# Tuning a two-helix minibinder against a TraR/DksA regulator

The starting design is a 63-residue minibinder, two helices joined by a loop, that lies against a helical surface of a TraR/DksA family transcriptional regulator from *Vibrio ishigakensis*. Nothing here is measured: every structure and every effect on binding is a prediction.

Target sequence: MTMRAHPDAELMSTEVETISNSLLSLKEEIDAQNSVHLANAMKKYDCSLTDFADAASQSEQSYKSLILLNNNKEKLRLVERAIAKLKKGTYGVSELTGMPIPFERLKLVPWATTCIND

Starting binder: SDEERRERIRKLTASIEAKERLLAELERIARQGPSKSPRLRDIITLLQALIADDIADLAELRR

The two are predicted to dock like this:
């Protein structure tokens, strides 16, 4: 699959390659993190017959794990959308204005959909 | 690609099934003692939302 920027974007092919590698690496990292968060949330409530405080602590830990999973789901959506734009050749322009998003912004936030001043 | 799409469908289906198993277990616990786990209702609500999102994503992949 060839990764391409939008024709109106101001990105060199080496910059597109850098961004693509960052997005693919980030996707793999998020997928791995989500597997861990789900496994942690799935740890069975080991309801000790002797300790209500342990049940409460496990419930809080499961909730925190699901919150982390939920937060990563939004980030994963943004990353996957950016990868889809690269596959379609629409990456690198603001969704609000159509203007080029600077490489220095995309280097740091490769899933950005707008310029900072938008 | 069709291979990439099929793999994504397989992974998403497995994720939904895992989350549904967790949801069923949490609902069973809720019936036994709702006061034992102060976050249990919040967990169930959040998990239901995550499953709904995955189901919507799966539907989009199968369009």
């Amino acid at each position: 699959m060839t990764m391409r920027a939008h024709p109106d974007a101001e990105l060199m092919s080496t910059e597109v390659e850098t961004i693509s590698n960052s997005l693919l690496s980030l996707k793999e990292e998020i997928d791995a993190q989500n597997s861990v968060h789900l496994a942690n949330a799935m740890k069975k409530y080991d309801c000790s017959l002797t300790d209500f405080a342990d049940a409460a602590s496990q419930s809080e830990q499961s909730y925190k794990s699901l919150i982390l999973l939920n937060n990563n789901k939004e980030k994963l959506r943004l990353v996957e959308r950016a990868i889809a734009k690269l596959k379609k050749g629409t990456y690198g322009v603001s969704e609000l204005t159509g203007m080029p998003i600077p490489f220095e912004r995309l280097k740091l936030v490769p899933w950005a959909t707008t310029c900072i001043n938008d | 690609s069709d291979e990439e799409r099929r793999e994504r469908i397989r992974k998403l289906t497995a994720s939904i099934e895992a989350k549904e198993r967790l949801l069923a277990e949490l609902e069973r616990i809720a019936r036994q003692g709702p006061s034992k786990s102060p976050r249990l209702r919040d967990i169930i609500t959040l998990l239901q939302a995550l499953i709904a999102d995955d189901i919507a994503d799966l539907a989009e992949l199968r369009r």

On the binder's first helix, Ala18, Leu22, Leu26 and Ile29 cover a largely nonpolar patch made of the target's Ala41, Met42 and Tyr45. Near the start of that helix, Glu4 and Arg8 form salt bridges with target Lys87 and Glu80.

The second helix has a greasy middle and charged ends. Its Ile43 and Leu46 rest on the target's surface around Tyr63 and Leu66. At one end, binder Arg39 pairs with target Glu60. At the other, binder Asp53, Asp54 and Asp57 face a basic patch, the target's Lys73 and Arg77.

Each design below is compared with the baseline, meaning the best design up to that point.

## The target-facing sides of both helices

The first design is K19M+E25R, and predicted binding goes up. Binder Lys19 lies against target Leu38 and Leu69, while methionine keeps only Leu38 but removes a charge from nonpolar surroundings. Binder Glu25 merely grazes target Lys44, whereas arginine leans on target Tyr45 and hydrogen-bonds to the backbone of Tyr45 and Cys47. Either mutation could be responsible, and both enter the baseline.

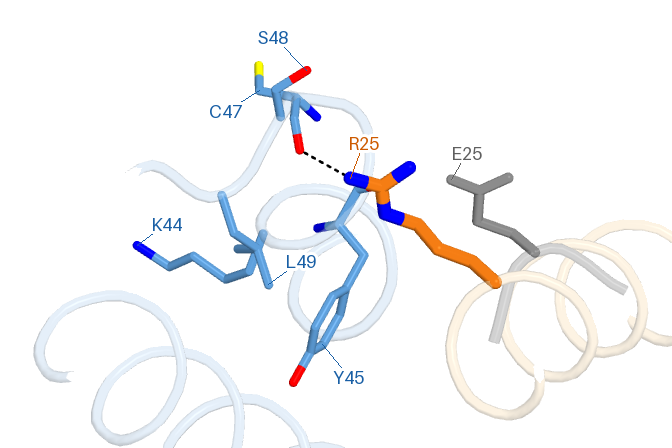
E25R beside target Lys44, Tyr45 and Cys47, with the old side chain in gray, the new one in orange and target residues in blue. The close-ups each come from a single predicted structure, whose polar contacts are dashed; only those that persist from model to model count as bonds in the text.

Following L50I, the target is expected to be bound better than by the baseline. Binder Leu50 touches target Leu66, Asn70 and Lys73, and isoleucine stays against Asn70 and Lys73. A turn away, binder Asp54 settles against Lys73 and gains a salt bridge to target Arg77, although binder Asp53 comes close to the like charge of target Glu74. The differently branched side chain may help by seating its neighbors better. Ile50 is carried forward.

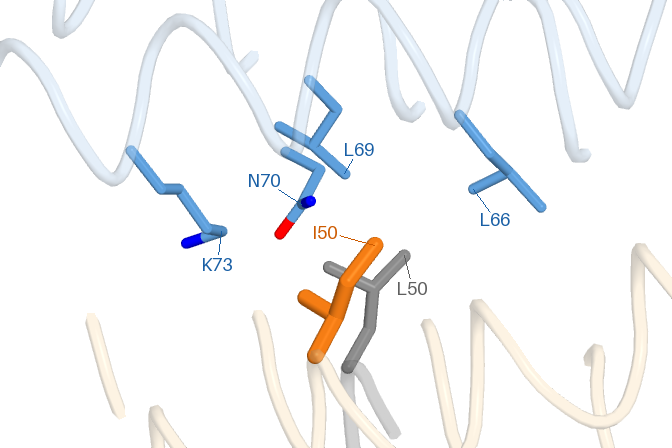
L50I with target Leu66, Leu69, Asn70 and Lys73.

Engineered into the baseline, L22F greatly tightens modelled binding. Binder Leu22 contacts target Met42 and Tyr45, and phenylalanine covers Ala41 as well. The binder also closes in around Tyr45, with Ser37 forming a hydrogen bond to it and Leu40 and Ile43 coming into contact. The larger ring probably fills this nonpolar patch more completely. Phe22 joins the baseline.

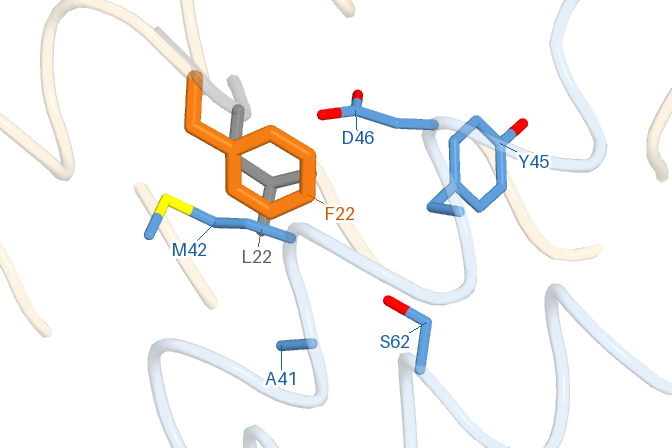
L22F among target Ala41, Met42 and Tyr45.

## Charged residues at the rim

With R25K, predicted binding stays put. In the current baseline, binder Arg25 only brushes target Asp46. Lysine forms a salt bridge with that aspartate and a hydrogen bond to the backbone of target Tyr45. Such polar contacts may do little more than repay the cost of displacing water. The baseline keeps Arg25.

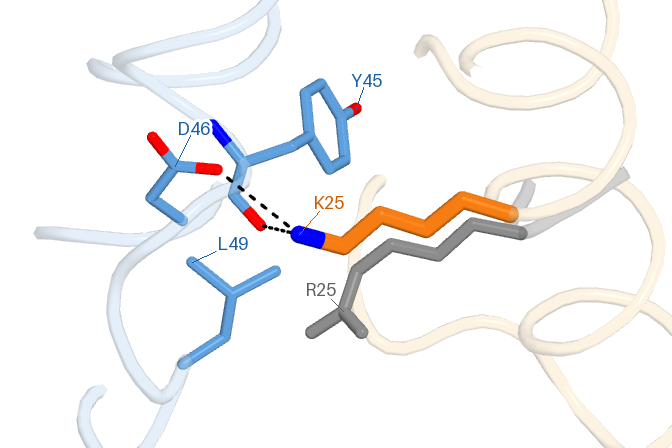
R25K near target Tyr45, Asp46 and Leu49.

Following D54Q+D57Y, the target is predicted to be held less well than by the baseline. Binder Asp54 forms salt bridges with target Lys73 and Arg77, which neutral glutamine hardly reaches. Tyrosine at binder position 57 still lies against Arg77, but trades the salt bridge for a hydrogen bond to target Glu80. Binder Asp53 takes up pairing with Lys73 and Arg77, apparently without making up the difference. Lost negative charge is the likely cause, though the mutations' effects cannot be separated. Neither is kept.

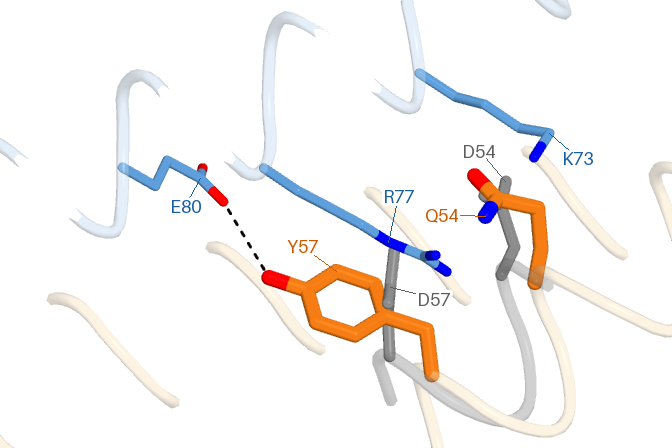
D54Q+D57Y opposite target Lys73, Arg77 and Glu80.

Introduced into the baseline, D42W loosens computed binding. Aspartate and tryptophan both rest against target Tyr63, so the large ring finds no new partner, and binder Ser37 loses its hydrogen bond to target Tyr45. An aromatic neighbor can suit a tyrosine, and the contacts do not clearly show why this one fails to. Asp42 stays.

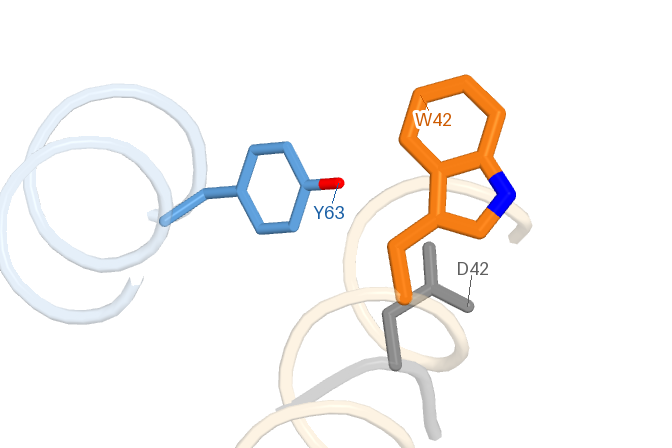
D42W next to target Tyr63.

For D54Y, predicted binding goes down. The binder's aspartate gives way to a tyrosine that only skims target Asn34 and Leu69, abandoning the salt bridges with Lys73 and Arg77. Contacts shift far from the mutation too: binder Arg8 gains a bridge to target Asp31, while binder Glu4 loses its bridge to target Lys87. The result suggests that the basic patch needs an acid here, and the mutation is dropped.

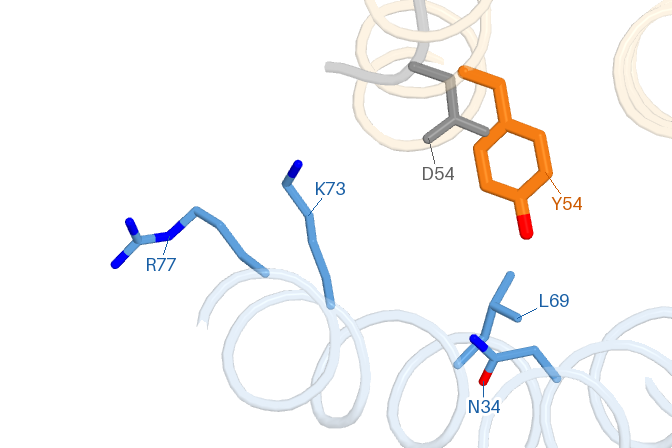
D54Y with target Asn34, Leu69, Lys73 and Arg77.

After D54E, the design is expected to bind more weakly than the baseline. Glutamate preserves the charge and the salt bridge to target Lys73, but loses the one to Arg77, and binder Asp57 no longer nestles against that arginine. Charge alone seems insufficient. The shorter aspartate, which is retained, probably places its carboxylate where both basic groups can reach it.

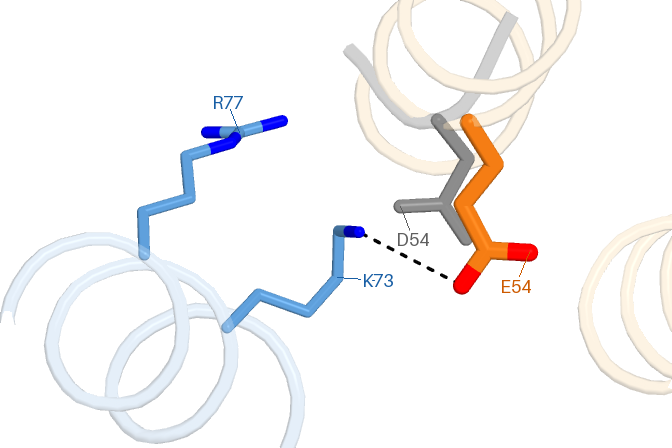
D54E facing target Lys73 and Arg77.

## Around the target's Tyr45 and Tyr63

Built into the baseline, F22V greatly loosens predicted binding. Valine still touches target Met42 and Tyr45 but falls short of Ala41. Binder Ser37, Leu40 and Ile43 all let go of Tyr45, and a new contact between binder Ile29 and target Phe52 does not compensate. Together with the leucine result, this suggests that the patch rewards a large nonpolar side chain. Phe22 remains.

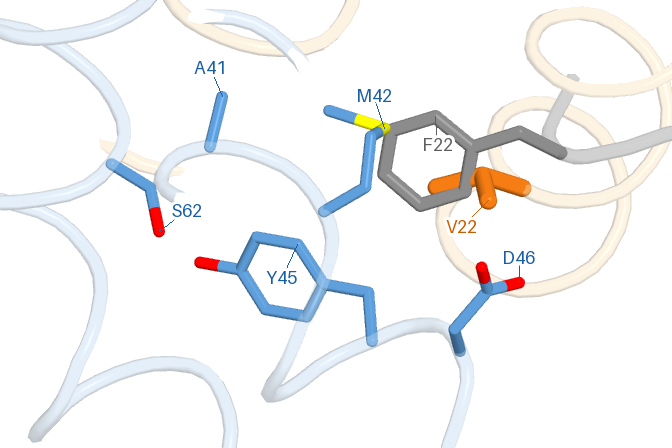
F22V among target Ala41, Met42 and Tyr45.

With R39N+I43H, computed binding falls. Binder Arg39 stretches along target Ser59, Glu60 and Tyr63 and forms a salt bridge with Glu60. The shorter asparagine keeps Tyr63 but offers Glu60 only a hydrogen bond. Histidine at binder position 43 retains target Tyr45 and Tyr63, exchanging Ser59 and Leu66 for Ser62. The cost could come from the lost charge pair, from a polar ring in a greasy site, or from both. The baseline is unchanged.

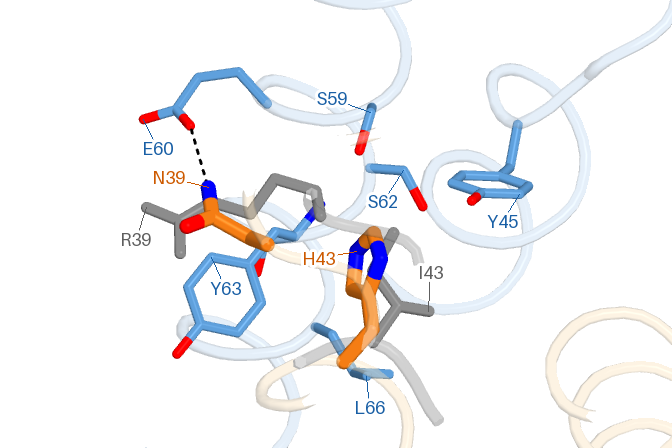
R39N+I43H with target Tyr45, Ser59, Glu60, Ser62, Tyr63 and Leu66.

Following D42H, the modelled hold on the target is weaker than the baseline's. Histidine sits against target Tyr63 just as aspartate does, but binder Ser37, Leu40 and Ile43 lose touch with target Tyr45. Both rings tried at position 42 disturb contacts with Tyr45, so the small acid may help this end of the helix sit well. Asp42 again stays.

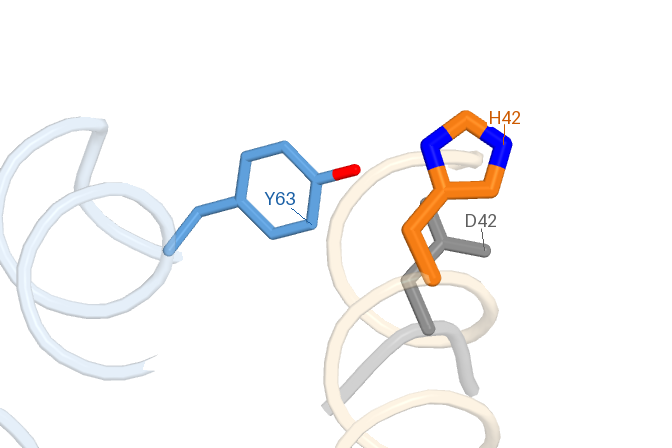
D42H next to target Tyr63.

Engineered into the baseline, R39K+D57N sharply weakens predicted binding. Lysine reproduces arginine's contacts with target Ser59, Glu60 and Tyr63, salt bridge included. Asparagine at binder position 57 gives up the bridge to target Arg77 and finds no lasting partner, and binder Asp54 loses its own bridge to Arg77. That points toward D57N, but neither mutation is tested alone, and both are set aside.

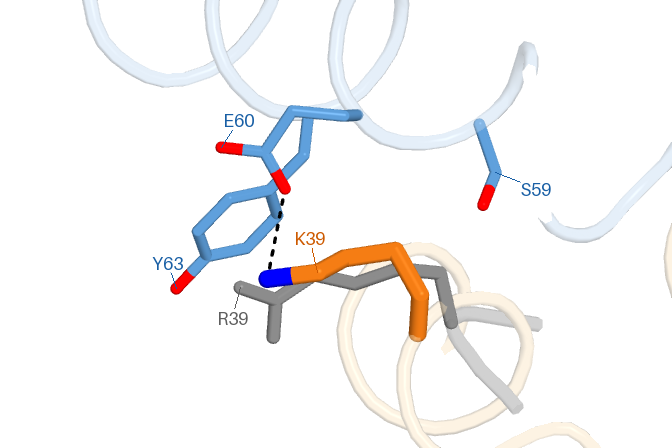
R39K alongside target Ser59, Glu60 and Tyr63.

For L40R, expected binding holds about steady. Binder Leu40 touches target Tyr45, whereas arginine makes no consistent contact, and the hydrogen bond from binder Ser37 to Tyr45 also disappears. Both contacts therefore look dispensable, which cautions against blaming their loss for other designs' results. The baseline retains Leu40.

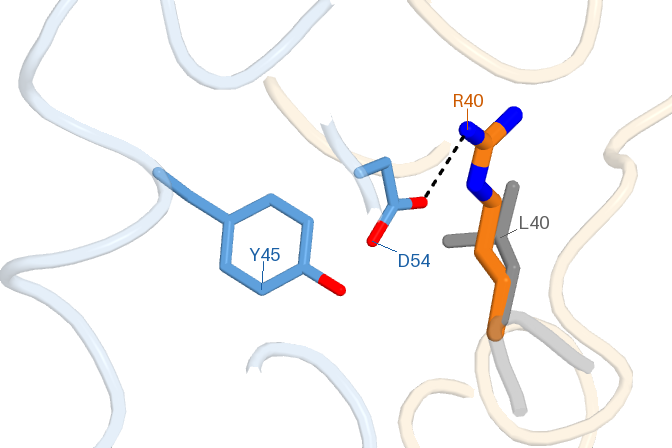
L40R with the target's Tyr45 and Asp54.

## Along the second helix

Following D53Q, the target is predicted to be bound about as well as by the baseline. Binder Asp53 has only glancing contact with target Asn70 and Arg77. Glutamine settles against Arg77 while binder Asp57 stops lying against it, which may be an even trade. The charge at position 53 appears to matter little, and the mutation is not adopted.

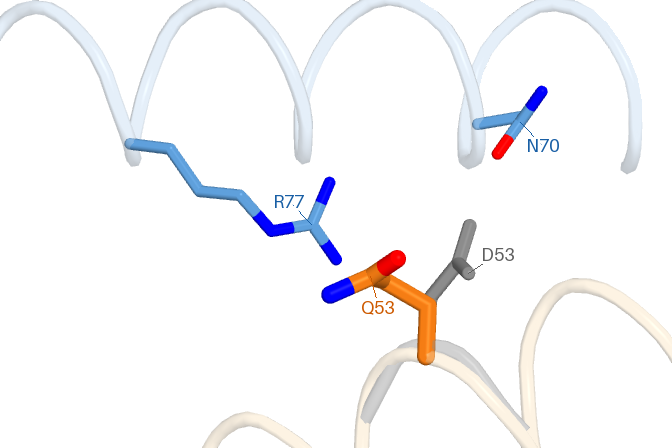
D53Q near target Asn70 and Arg77.

Placed in the baseline, L46F loosens modelled binding. Leucine and phenylalanine touch the same target residues, Tyr63, Leu66, Ile67 and Asn70, and elsewhere only binder Leu40's contact with target Tyr45 is lost. The contacts leave the result unexplained, though leucine may already fill the available space. Leu46 is kept.

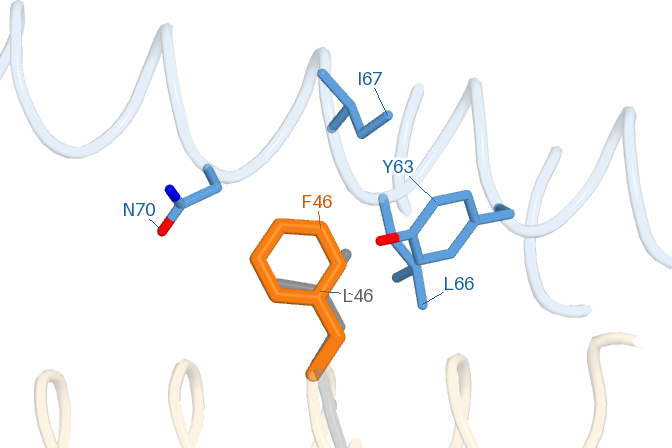
L46F against target Tyr63, Leu66, Ile67 and Asn70.

With D53Y, predicted binding drops. Like glutamine, tyrosine turns a glancing contact with target Arg77 into a close one, at the expense of binder Asp57's packing there. Since glutamine also removes the charge and is tolerated, the ring's bulk or rigidity is the likelier problem. Asp53 remains.

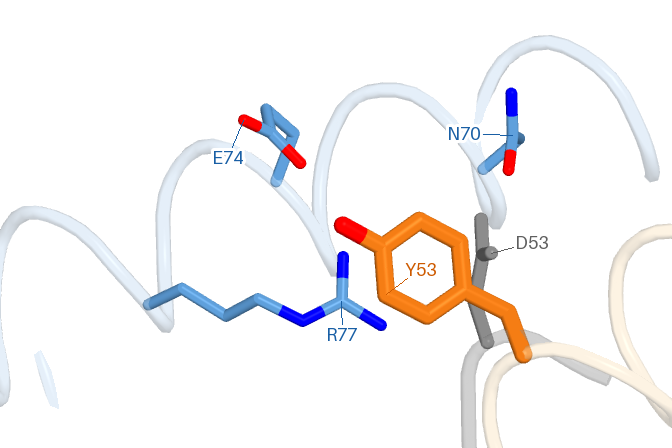
D53Y near target Asn70, Glu74 and Arg77.

## The ends of the first helix

After E4D+I29L, computed binding is about level with the baseline. Shortening binder Glu4 to aspartate reduces its salt bridge with target Lys87 to a faint touch. At binder position 29, isoleucine contacts target Leu49, while leucine turns to Tyr45. Both positions may be tolerant, or the effects may cancel. Neither mutation is carried forward.

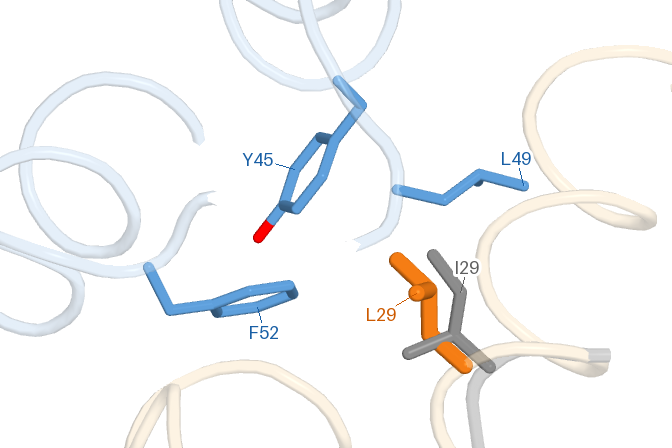
I29L with target Tyr45, Leu49 and Phe52.

## The whole interface

The best design overall is K19M+L22F+E25R+L50I. It is predicted to bind far better than the starting design, and its interface is modelled with confidence.

Final binder: SDEERRERIRKLTASIEAMERFLARLERIARQGPSKSPRLRDIITLLQAIIADDIADLAELRR

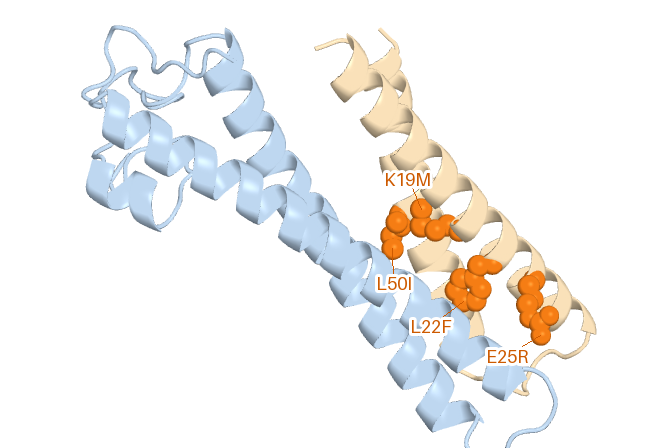
The final complex, with the target in pale blue, the binder in pale orange and side chains that differ from the start as orange spheres.

## What this target wants from a binder

The predictions favor a nonpolar core with each side chain sized to its site. Binder position 22 matters most clearly, with phenylalanine over target Ala41, Met42 and Tyr45 faring far better than leucine or valine. Along the target's Tyr63 to Lys73 stretch, they favor aliphatic residues: leucine over phenylalanine at binder position 46, and isoleucine over leucine at 50. Binder Ile43 probably belongs to this core too, although it is changed only together with Arg39.

Around the core, they favor well-placed opposite charges. Binder position 54 calls for aspartate against target Lys73 and Arg77, and even glutamate falls short. Paired mutations give less direct support for binder Asp57 opposite Arg77 and binder Arg39 opposite target Glu60.

Binder positions 25, 40 and 53 allow some freedom, accepting lysine, arginine and glutamine respectively. The changes to avoid, according to the predictions, are shrinking position 22, neutralizing the acids at 54 and 57, and putting aromatic rings at 42, 46, 53 or 54.